# Nanobody variants against sepiapterin reductase

Target, sepiapterin reductase from Euthyneura: MAAPLLSKKSVCIVTGATRGFGKSIALTFSKKLPPGSLFILLSRNSDLLNEVANLVQQRADIRAVAAVFDQSSNNQDHFNNIITDCMSNSEVSPTDFEQSLLINNAGSLEPLEFLRDLDNIADISNFFQTNLVGCVALTAKFLQLFKPSVINSRVIINISSLGAISPMKSWALYCMAKAARDMMLKVLASEEENVRTLNYAPGPLPTDMLNTASENTKDPDLKKWFEEQLAQKTLVDCDDSARKLIAVLDKNTFENGAHFDYYDEL

Starting nanobody (numbered sequentially along the chain): QVQLQESGGGLVQAGGSLRLSCTTSGFLSRHAILSWFRQAPGEEREFVGRIWNIGGSTRYADSVKGRFTISRDNAKNTFYLQMNSLKTEDTAVYYCAAQDGGKNKQYWGQGTQVTVSS

This is the structural model for those sequences.
């Protein structure tokens, strides 16, 4: 039986940390991780970052550092420096921790179009910059900084979707990016034996992304489905989904690179 | 109170087909994730397949892929498991189950026996 993954003093990096599921992950994981753990909270919104950092640090033996991070950036130095700057500002180094965690949660939904209408190369390119390219770049820097010679326990969680494994009409770019992010962790699992990797699909959450889905989805059946979930309060609570993720990580029986859906049984 | 009721079980020869039905409340028919499980005597419950409440997406256990198909008819508040090319190993009690994400609860039917004779 493998040890629970959230039992080690950790540096935990969360992208998209200021709202929705990313915020829930930051807050629920901060109640779980051992004393001395550090949260690196990354988002584009500096005011919300401070709010979440303060909430995380209500637990006196847990630290948080917040930094503005734009996953859509083409600036290589932005990616090269974001983690190391956060650690330097917190006066820590990778060797101060037993484990490093990366939660790839940042992403966007639009544009939402039928595939035949997705003909603007700039829009397509910008979408993939945020939802795939930046995710890959940050993951690579994480692995370079937290080599096995530096830290012997590494965990990468990609926040995935049903759309990664099943098509959703008028959501082509989103489904493609989520599928590609799932595959990134499968490739990593084949390359490195000493990293735990999980693709976690959190279910339909009451977030700004879900509101965009209900307003802008072009397929009328899918649009109506999202409208009904909002009206009927059948959405998965963000904290419930984050606690399900904690349970999956603590049971620690998943295969590396696996896709685990909120609705799957432990 | 949520009720799930399976029907359509019975005796069938290997190579044959059978269609199971699961009738549920109108709310769960539209909003829940619906799954089929099976349990042979002395064995643990086994996942058979699932249909999500969005887009009609489905997922099947490897042991049944290509032979079993899940569908739903929201007008009848009914769920189907079409089982083709049946094998003696498919002999089990089949259960339908529903999950409502907003309630974080799983609801079960009473089960229906499927027996595949050689």
């Amino acid at each position: 039986m493998a040890a629970p993954l959230l039992s080690k003093k950790s540096v935990c990096i969360v992208t998209g940390a200021t709202r929705g599921f990313g915020k829930s992950i930051a807050l629920t994981f901060s109640k779980k991780l051992p004393p001395g753990s550090l949260f690196i909270l990354l988002s584009r919104n500096s005011d919300l970052l401070n709010e979440v950092a303060n909430l995380v640090q209500q637990r006196a033996d847990i630290r948080a550092v917040a930094a503005v991070f734009d996953q859509s950036s083409n600036n290589q130095d932005h990616f090269n420096n974001i983690i190391t700057d956060c650690m330097s500002n917190s006066e820590v180094s990778p060797t101060d921790f037993e484990q490093s965690l990366l939660i790839n949660n940042a992403g966007s939904l639009e544009p939402l179009e039928f595939l035949r209408d997705l003909d603007n190369i700039a829009d397509i390119s910008n979408f993939f910059q945020t939802n795939l390219v930046g995710c890959v770049a940050l993951t690579a820097k994480f692995l370079q900084l937290f080599k096995p010679s530096v830290i012997n326990s590494r965990v990468i969680i990609n926040i995935s979707s049903l759309g990664a494994i099943s098509p959703m009409k008028s959501w082509a770019l989103y489904c493609m990016a989520k599928a590609a992010r799932d595959m990134m962790l499968k490739v990593l699992a084949s390359e490195e034996e000493n990293v735990r990797t999980l693709n976690y699909a959190p279910g339909p959450l009451p977030t700004d992304m879900l509101n965009t889905a209900s307003e802008n989805t072009k397929d009328p059946d899918l649009k109506k489905w999202f409208e009904e979930q909002l009206a009927q309060k059948t959405l998965v609570d963000c904290d419930d989904s984050a606690r399900k993720l904690i349970a999956v990580l603590d049971k620690n029986t998943f295969e590396n690179g696996a896709h685990f859906d909120y609705y799957d049984e432990l | 109170q949520v009720q799930l009721q399976e029907s359509g079980g019975g005796l069938v020869q290997a190579g044959g087909s059978l269609r199971l039905s699961c009738t549920t409340s109108g709310f769960l028919s539209r909003h829940a994730i619906l799954s089929w499980f099976r349990q042979a005597p002395g064995e643990e419950r086994e996942f058979v397949g699932r249909i999500w409440n969005i887009g009609g997406s489905t997922r099947y256990a490897d042991s049944v892929k290509g032979r079993f198909t899940i569908s739903r008819d929201n007008a009848k508040n009914t769920f189907y498991l079409q089982m083709n090319s049946l094998k003696t190993e498919d002999t089990a009690v089949y259960y339908c189950a529903a999950q409502d994400g907003g309630k974080n609860k799983q609801y079960w039917g009473q089960g229906t026996q499927v027996t595949v004779s050689s």

Nothing was measured in a lab: the structures and the verdict on each effect all came from computational prediction.

## The binder's CDR2 and neighbouring loops

In terms of predicted binding, the binder replacements Arg50→His + Gly102→Trp made the nanobody far inferior to the starting design, which remained the current lead. Arg50 in CDR2 had formed a salt bridge with target Asp264, and Gly102 in CDR3 a backbone-to-backbone hydrogen bond with target Thr234. The mutant could not be placed reliably, so the cause is inferred: histidine is short and mostly uncharged, and tryptophan may have obstructed the close backbone approach.

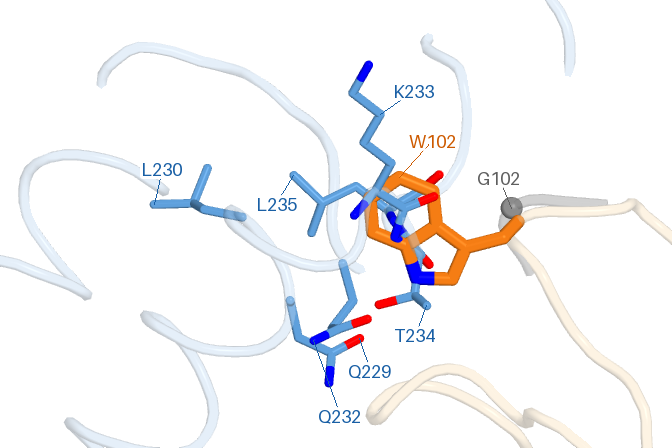
Gly102→Trp overlaid on the earlier pose near target Gln232 and Thr234, with the old side chain gray, the new one orange and target residues blue. The close-ups each come from a single predicted structure, whose polar contacts are dashed; some don't hold up in repeat predictions, and the text doesn't count them.

Computationally, the binder carrying Leu28→Asp + Ile54→Tyr bound favorably compared with the current lead. In CDR1, Leu28 had made no steady contact, while Asp28 grazed target Gln232. Tyr54 kept the isoleucine's contacts with target Leu222 and Trp225, though not Phe226. Elsewhere, binder His31 gained a hydrogen bond to target Gln232, while binder Phe27 left target Thr234 and binder Asn104 lost its hydrogen bond to target Tyr262. An aromatic ring plausibly suited the hydrophobic helix face, but neither replacement was tested alone. Both were carried forward.

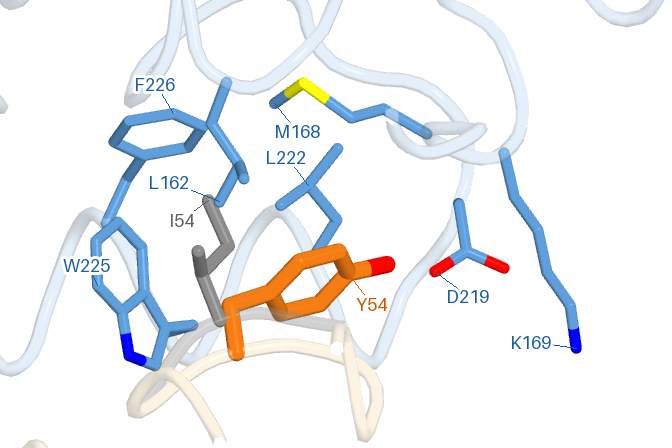
Ile54→Tyr beside target Leu222, Trp225 and Phe226.

Judging by the prediction, Tyr54→Trp + Gln99→Leu was a large loss for binding, and the lead stood. Binder Tyr54 had rested against target Leu222 and Trp225, and binder Gln99 against target Tyr263. Tryptophan kept position 54 aromatic but enlarged it, while leucine removed a polar amide from CDR3. With no dependable model of the complex, their effects could not be separated.

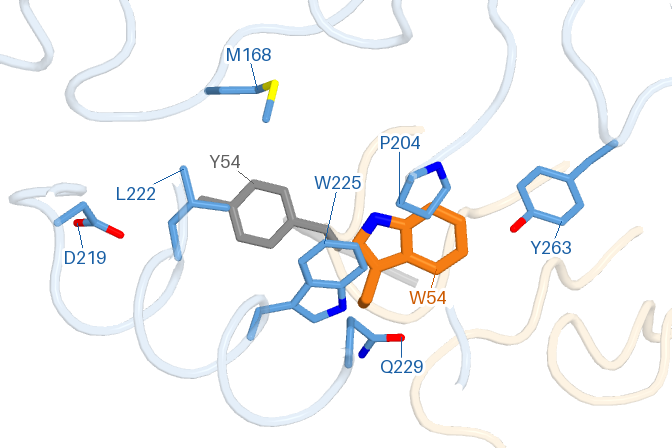
Tyr54→Trp overlaid on the earlier pose near target Met168, Leu222 and Trp225.

In mutant Ile33→Asp + Tyr54→Arg, predicted binding was greatly diminished, and neither replacement was kept. Binder Ile33 had lain against target Tyr263, and binder Tyr54 against the target's hydrophobic helix face. The mutant's position was unresolved, but both replacements brought charge to largely nonpolar contacts, where shedding water would probably be costly.

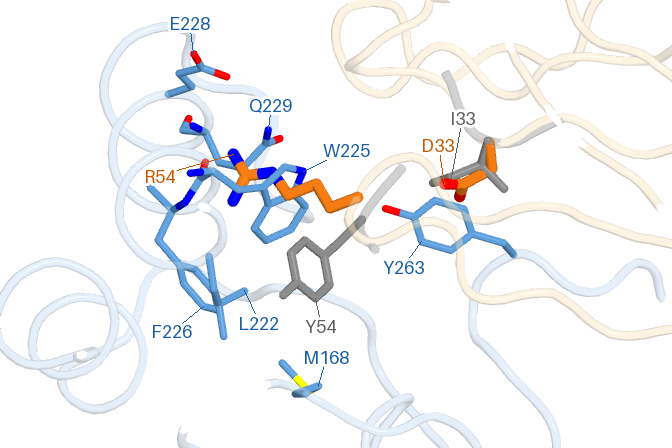
Ile33→Asp + Tyr54→Arg overlaid on the earlier pose near target Leu222, Trp225 and Tyr263.

## Around the binder's CDR2 arginines and Asn53

Of the current lead and the Arg59→Ser + Gly102→Arg mutant, the better predicted binder was by far the lead. Binder Arg59 had made a salt bridge with target Asp264 and a hydrogen bond to the backbone of target His259. Serine lacks the charge and reach for that role, and arginine at 102 may have crowded the backbone pairing with target Thr234. No trustworthy arrangement emerged to check either idea.

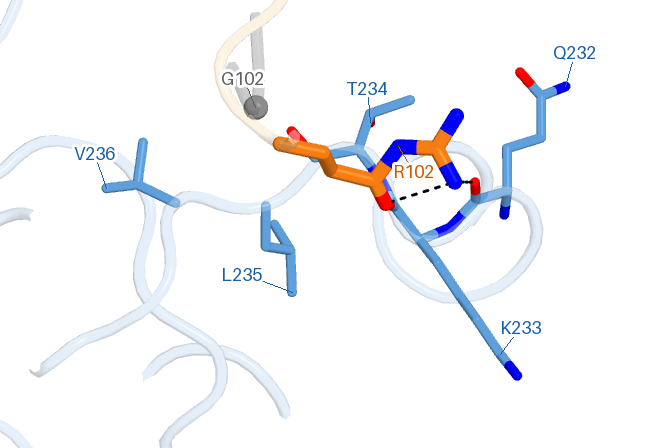
Gly102→Arg beside target Lys233, Thr234 and Leu235.

Under Ile33→Phe + Asn53→Glu, predicted affinity went down sharply, leaving the lead unchanged. Binder Asn53 had sat against target Trp225 and hydrogen-bonded to it through its own backbone. The new contacts were uncertain. Glutamate may have been too long or too charged for that spot, and phenylalanine too bulky where Ile33 had met target Tyr263.

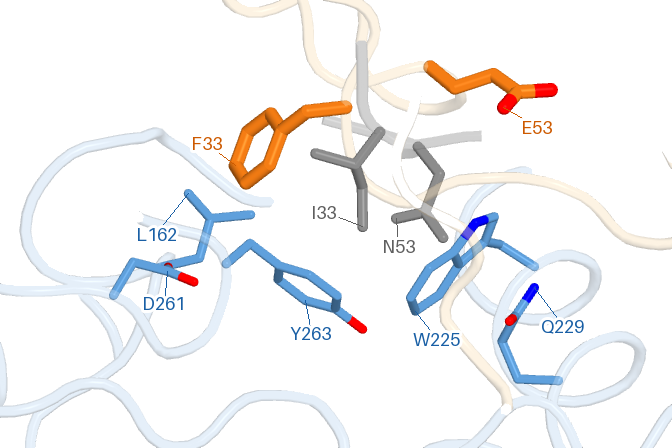
Ile33→Phe + Asn53→Glu beside target Trp225, Gln229 and Tyr263.

For binding the target, Arg50→Asn + Arg59→His was predicted to make the binder far inferior to the current lead, and it was dropped. Both arginines had paired with target Asp264, while also hydrogen-bonding to the target backbone, Arg50 at Tyr263 and Arg59 at His259. The mutant found no convincing placement, probably because shorter, largely neutral side chains left the aspartate without a charged partner.

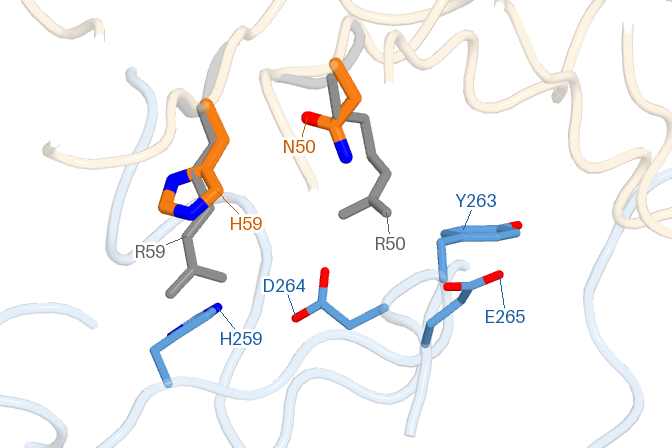
Arg50→Asn + Arg59→His overlaid on the earlier pose near target His259, Tyr263 and Asp264.

Computationally, the binder with Asn53→Leu + Tyr54→Arg bound very unfavorably compared with the current lead, which was retained. These adjacent binder positions had both touched target Trp225, and their new contacts could not be established. Leucine may have disturbed the turn of the loop, a setting that often suits asparagine, while arginine again brought charge to a hydrophobic patch.

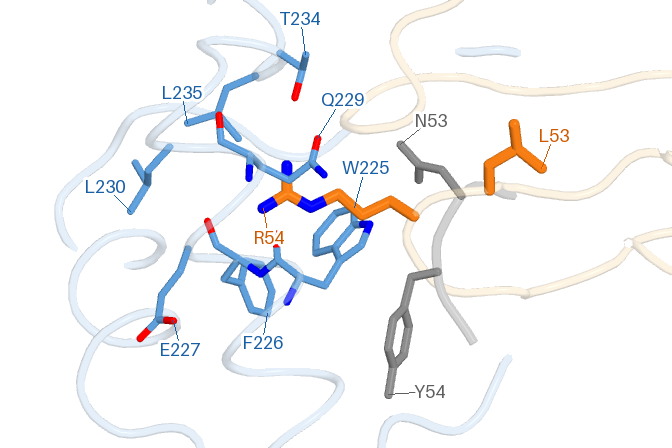
Asn53→Leu + Tyr54→Arg overlaid on the earlier pose near target Trp225, Phe226 and Gln229.

## Binder Trp52 and the surrounding loops

As modelled, His31→Tyr + Trp52→Lys was a heavy loss for binding and was not kept. Binder Trp52 had nestled among target Leu162, Asp261 and Tyr263, with a hydrogen bond to Asp261. Binder His31 had touched target Gln232 and Thr234, hydrogen-bonding to the former. The complex became poorly defined. Lysine could in principle pair with the aspartate but lacks the broad face of an indole, and the larger tyrosine may also have interfered.

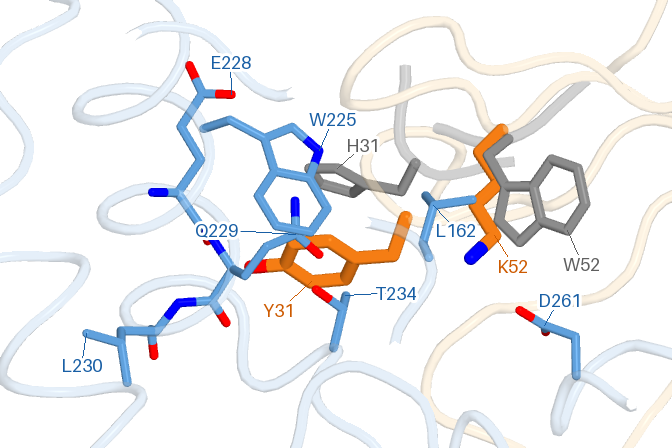
His31→Tyr + Trp52→Lys overlaid on the earlier pose near target Leu162, Thr234 and Asp261.

In mutant Trp52→Lys + Gly101→Thr, computed binding was again much diminished, so the lead stayed. Besides losing the indole, this mutant added a branched side chain at binder Gly101, whose backbone had hydrogen-bonded to target Tyr263. No firm binding geometry resulted. The repeat cast suspicion on Lys52, although a strained CDR3 would also explain the result.

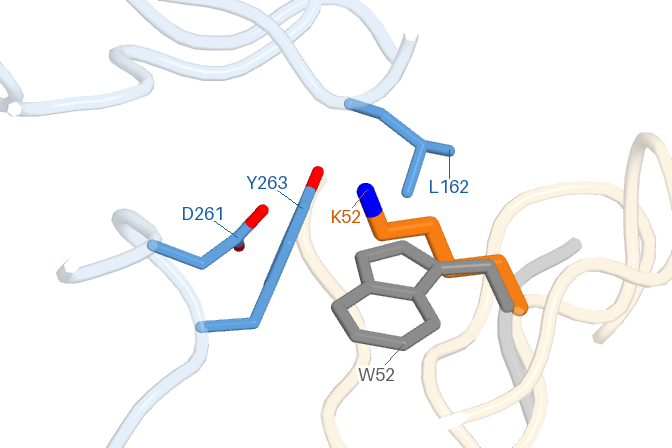
Trp52→Lys overlaid on the earlier pose near target Leu162, Asp261 and Tyr263.

Between the current lead and the Asn53→Val + Gly102→Tyr mutant, the prediction strongly preferred the lead. Both original residues had made hydrogen bonds through their backbones, Asn53 to target Trp225 and Gly102 to target Thr234. Such bonds depend on loop shape, which a branched valine or a bulky tyrosine could have altered, though the modelled complex was too uncertain to show it.

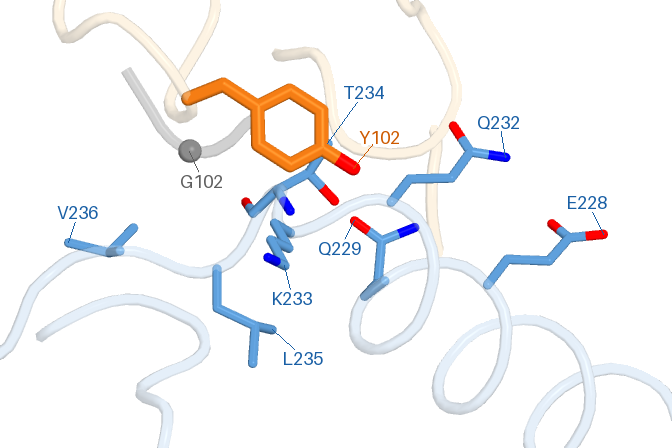
Gly102→Tyr overlaid on the earlier pose near target Gln232, Thr234 and Val236.

With Trp52→His + Gln99→Ile, expected affinity fell steeply, and the lead was unchanged. Histidine kept a ring and a hydrogen-bond donor, but may have been too small to span target Leu162, Asp261 and Tyr263 as tryptophan had. Isoleucine removed the binder's amide beside target Tyr263. Neither new side chain could be located with confidence.

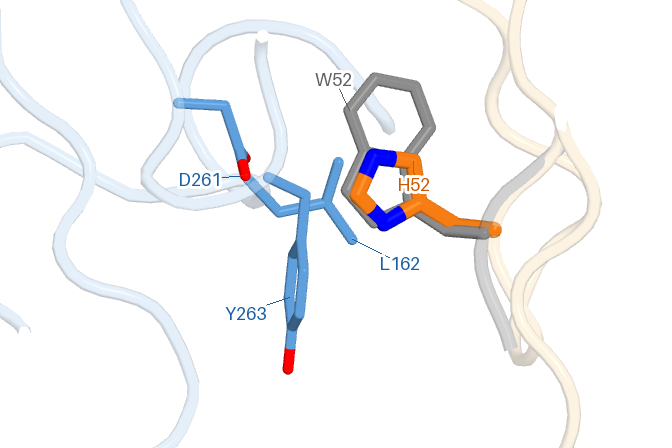
Trp52→His beside target Leu162, Asp261 and Tyr263.

## The binder's CDR3 and the loop around target Tyr263

In predicted binding, Asn53→Ser + Gln99→Lys left the binder far inferior to the current lead, and the pair was discarded. Serine offered less surface than Asn53 had presented to target Trp225, and lysine put a charge where neutral Gln99 had met target Tyr263. Either might have mattered, and the mutant gave no reliable contacts to decide between them.

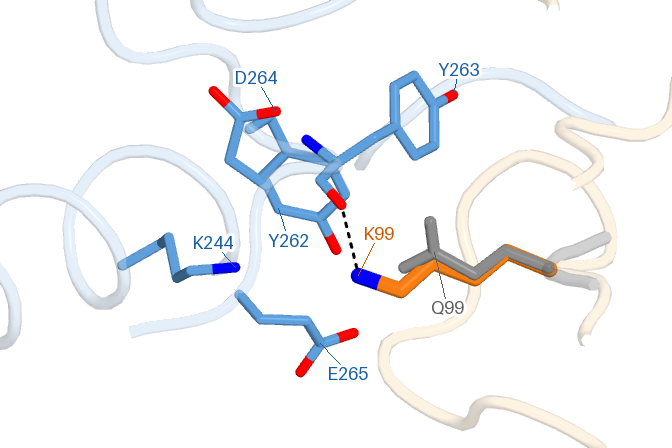
Gln99→Lys beside target Tyr262, Tyr263 and Asp264.

In the computation, the binder carrying Arg59→Gly + Gly101→Val bound much less favorably than the current lead and went no further. Its placement was unsettled. Glycine removed the side chain that had reached target His259 and Asp264, while valine, like threonine before it, may have distorted the binder backbone that bonded to target Tyr263.

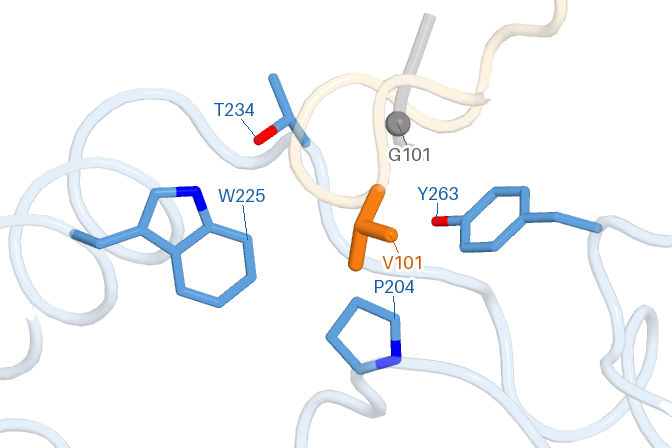
Gly101→Val beside target Trp225, Thr234 and Tyr263.

On the predicted evidence, Ile33→Tyr + Ser57→Leu was a major loss for binding, and the lead held. Binder Ser57 had touched target Leu162 and hydrogen-bonded to target Ser166, a bond that a leucine side chain cannot make. Tyrosine at 33, like phenylalanine, may have crowded target Tyr263. Both remain inferences, since no credible complex was obtained.

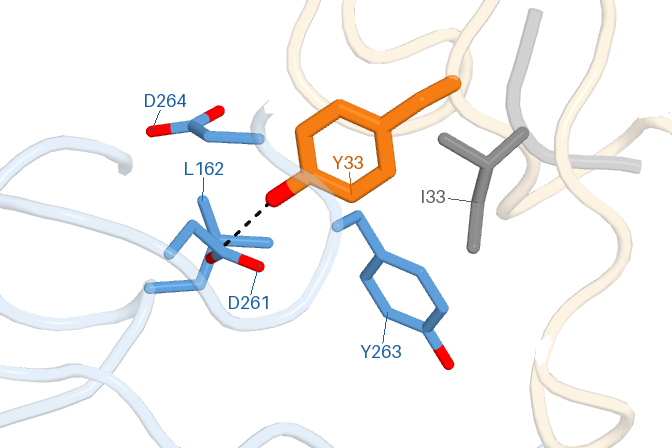
Ile33→Tyr beside target Leu162, Asp261 and Tyr263.

Mutant Trp52→Lys + Gln99→Val showed severely diminished binding in the prediction and was set aside. Both original binder residues had leaned against target Tyr263, and without them no clear binding mode appeared. Lys52 had now fared badly with three different partners, which suggested a need for the indole without proving it.

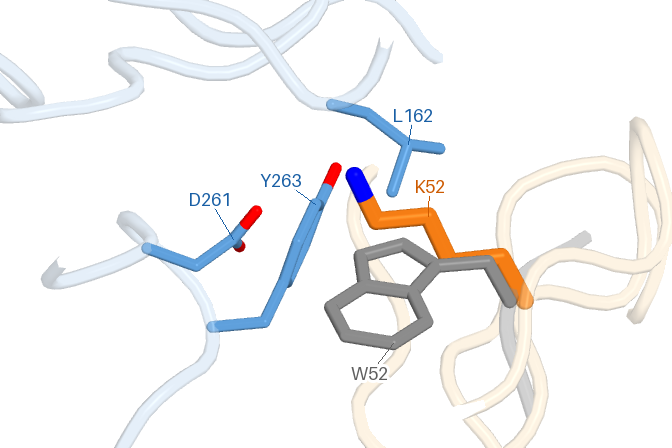
Trp52→Lys superimposed on the earlier pose beside target Leu162, Asp261 and Tyr263.

Of the current lead and the Tyr54→Trp + Asp100→Lys mutant, the better predicted binder was the mutant, by a wide margin, and it became the lead. Trp54 kept the contacts with target Leu222 and Trp225 and also reached target Met168. Binder Asp100 had lacked a steady contact, and Lys100 only brushed target Tyr263. Nearby, binder Arg50 settled against target Tyr263, binder Gln99 gained a hydrogen bond to that residue's backbone, and the backbone of binder Gly102 gained one to target Tyr262.

The larger ring plausibly covered the hydrophobic patch better, and the charge reversal may have suited the target's acidic C-terminal stretch, but neither effect was isolated. The result also suggested that Gln99→Leu was the likelier cause of the earlier loss involving Trp54.

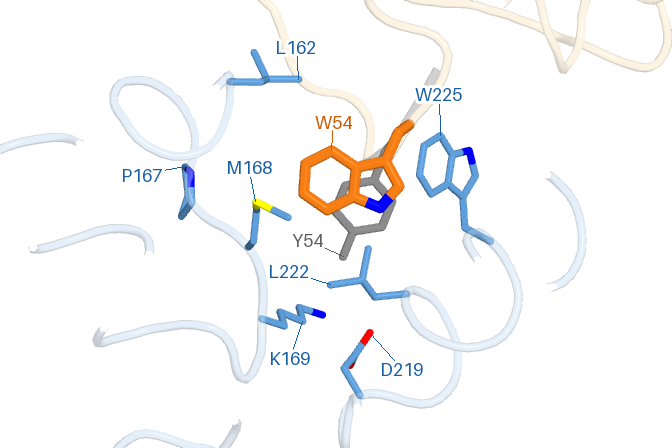
Tyr54→Trp beside target Met168, Leu222 and Trp225.

## The whole interface

The best design overall carried Leu28→Asp + Ile54→Trp + Asp100→Lys. It was predicted to bind far better than the start, although its modelled interface was only moderately confident.

Final nanobody: QVQLQESGGGLVQAGGSLRLSCTTSGFDSRHAILSWFRQAPGEEREFVGRIWNWGGSTRYADSVKGRFTISRDNAKNTFYLQMNSLKTEDTAVYYCAAQKGGKNKQYWGQGTQVTVSS

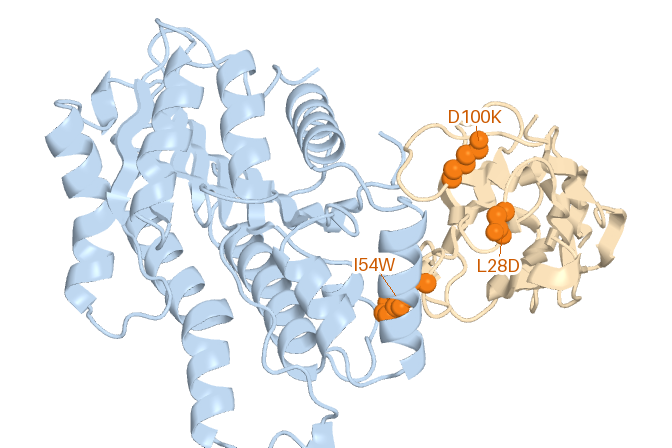
The final complex, with the target pale blue, the binder pale orange and the side chains that differ from the start as orange spheres.

The predictions favored a binder whose CDR2 supplied both aromatic surface and positive charge. Position 54 did best as tryptophan, in combination with binder Lys100, covering target Met168, Leu222 and Trp225. Binder Trp52 lay against target Leu162 and Asp261, and the long side chains of binder Arg50 and Arg59 paired with target Asp264. Small polar residues completed the loop, with Asn53 at target Trp225 and Ser57 at target Ser166.

Outside CDR2, the predictions favored a compact, hydrophobic Ile33 and a neutral, polar Gln99 on the binder, both against target Tyr263. They also favored glycines at binder positions 101 and 102, where CDR3 approached the target through its backbone.

The changes to avoid in the binder, by the same predictions, were shortening the arginines, replacing Trp52, Asn53 or Gln99, putting arginine at 54, putting an acid or an aromatic ring at 33, and adding bulk at the CDR3 glycines. Every mutant paired two replacements, so these preferences are firmer as a pattern than at any single position.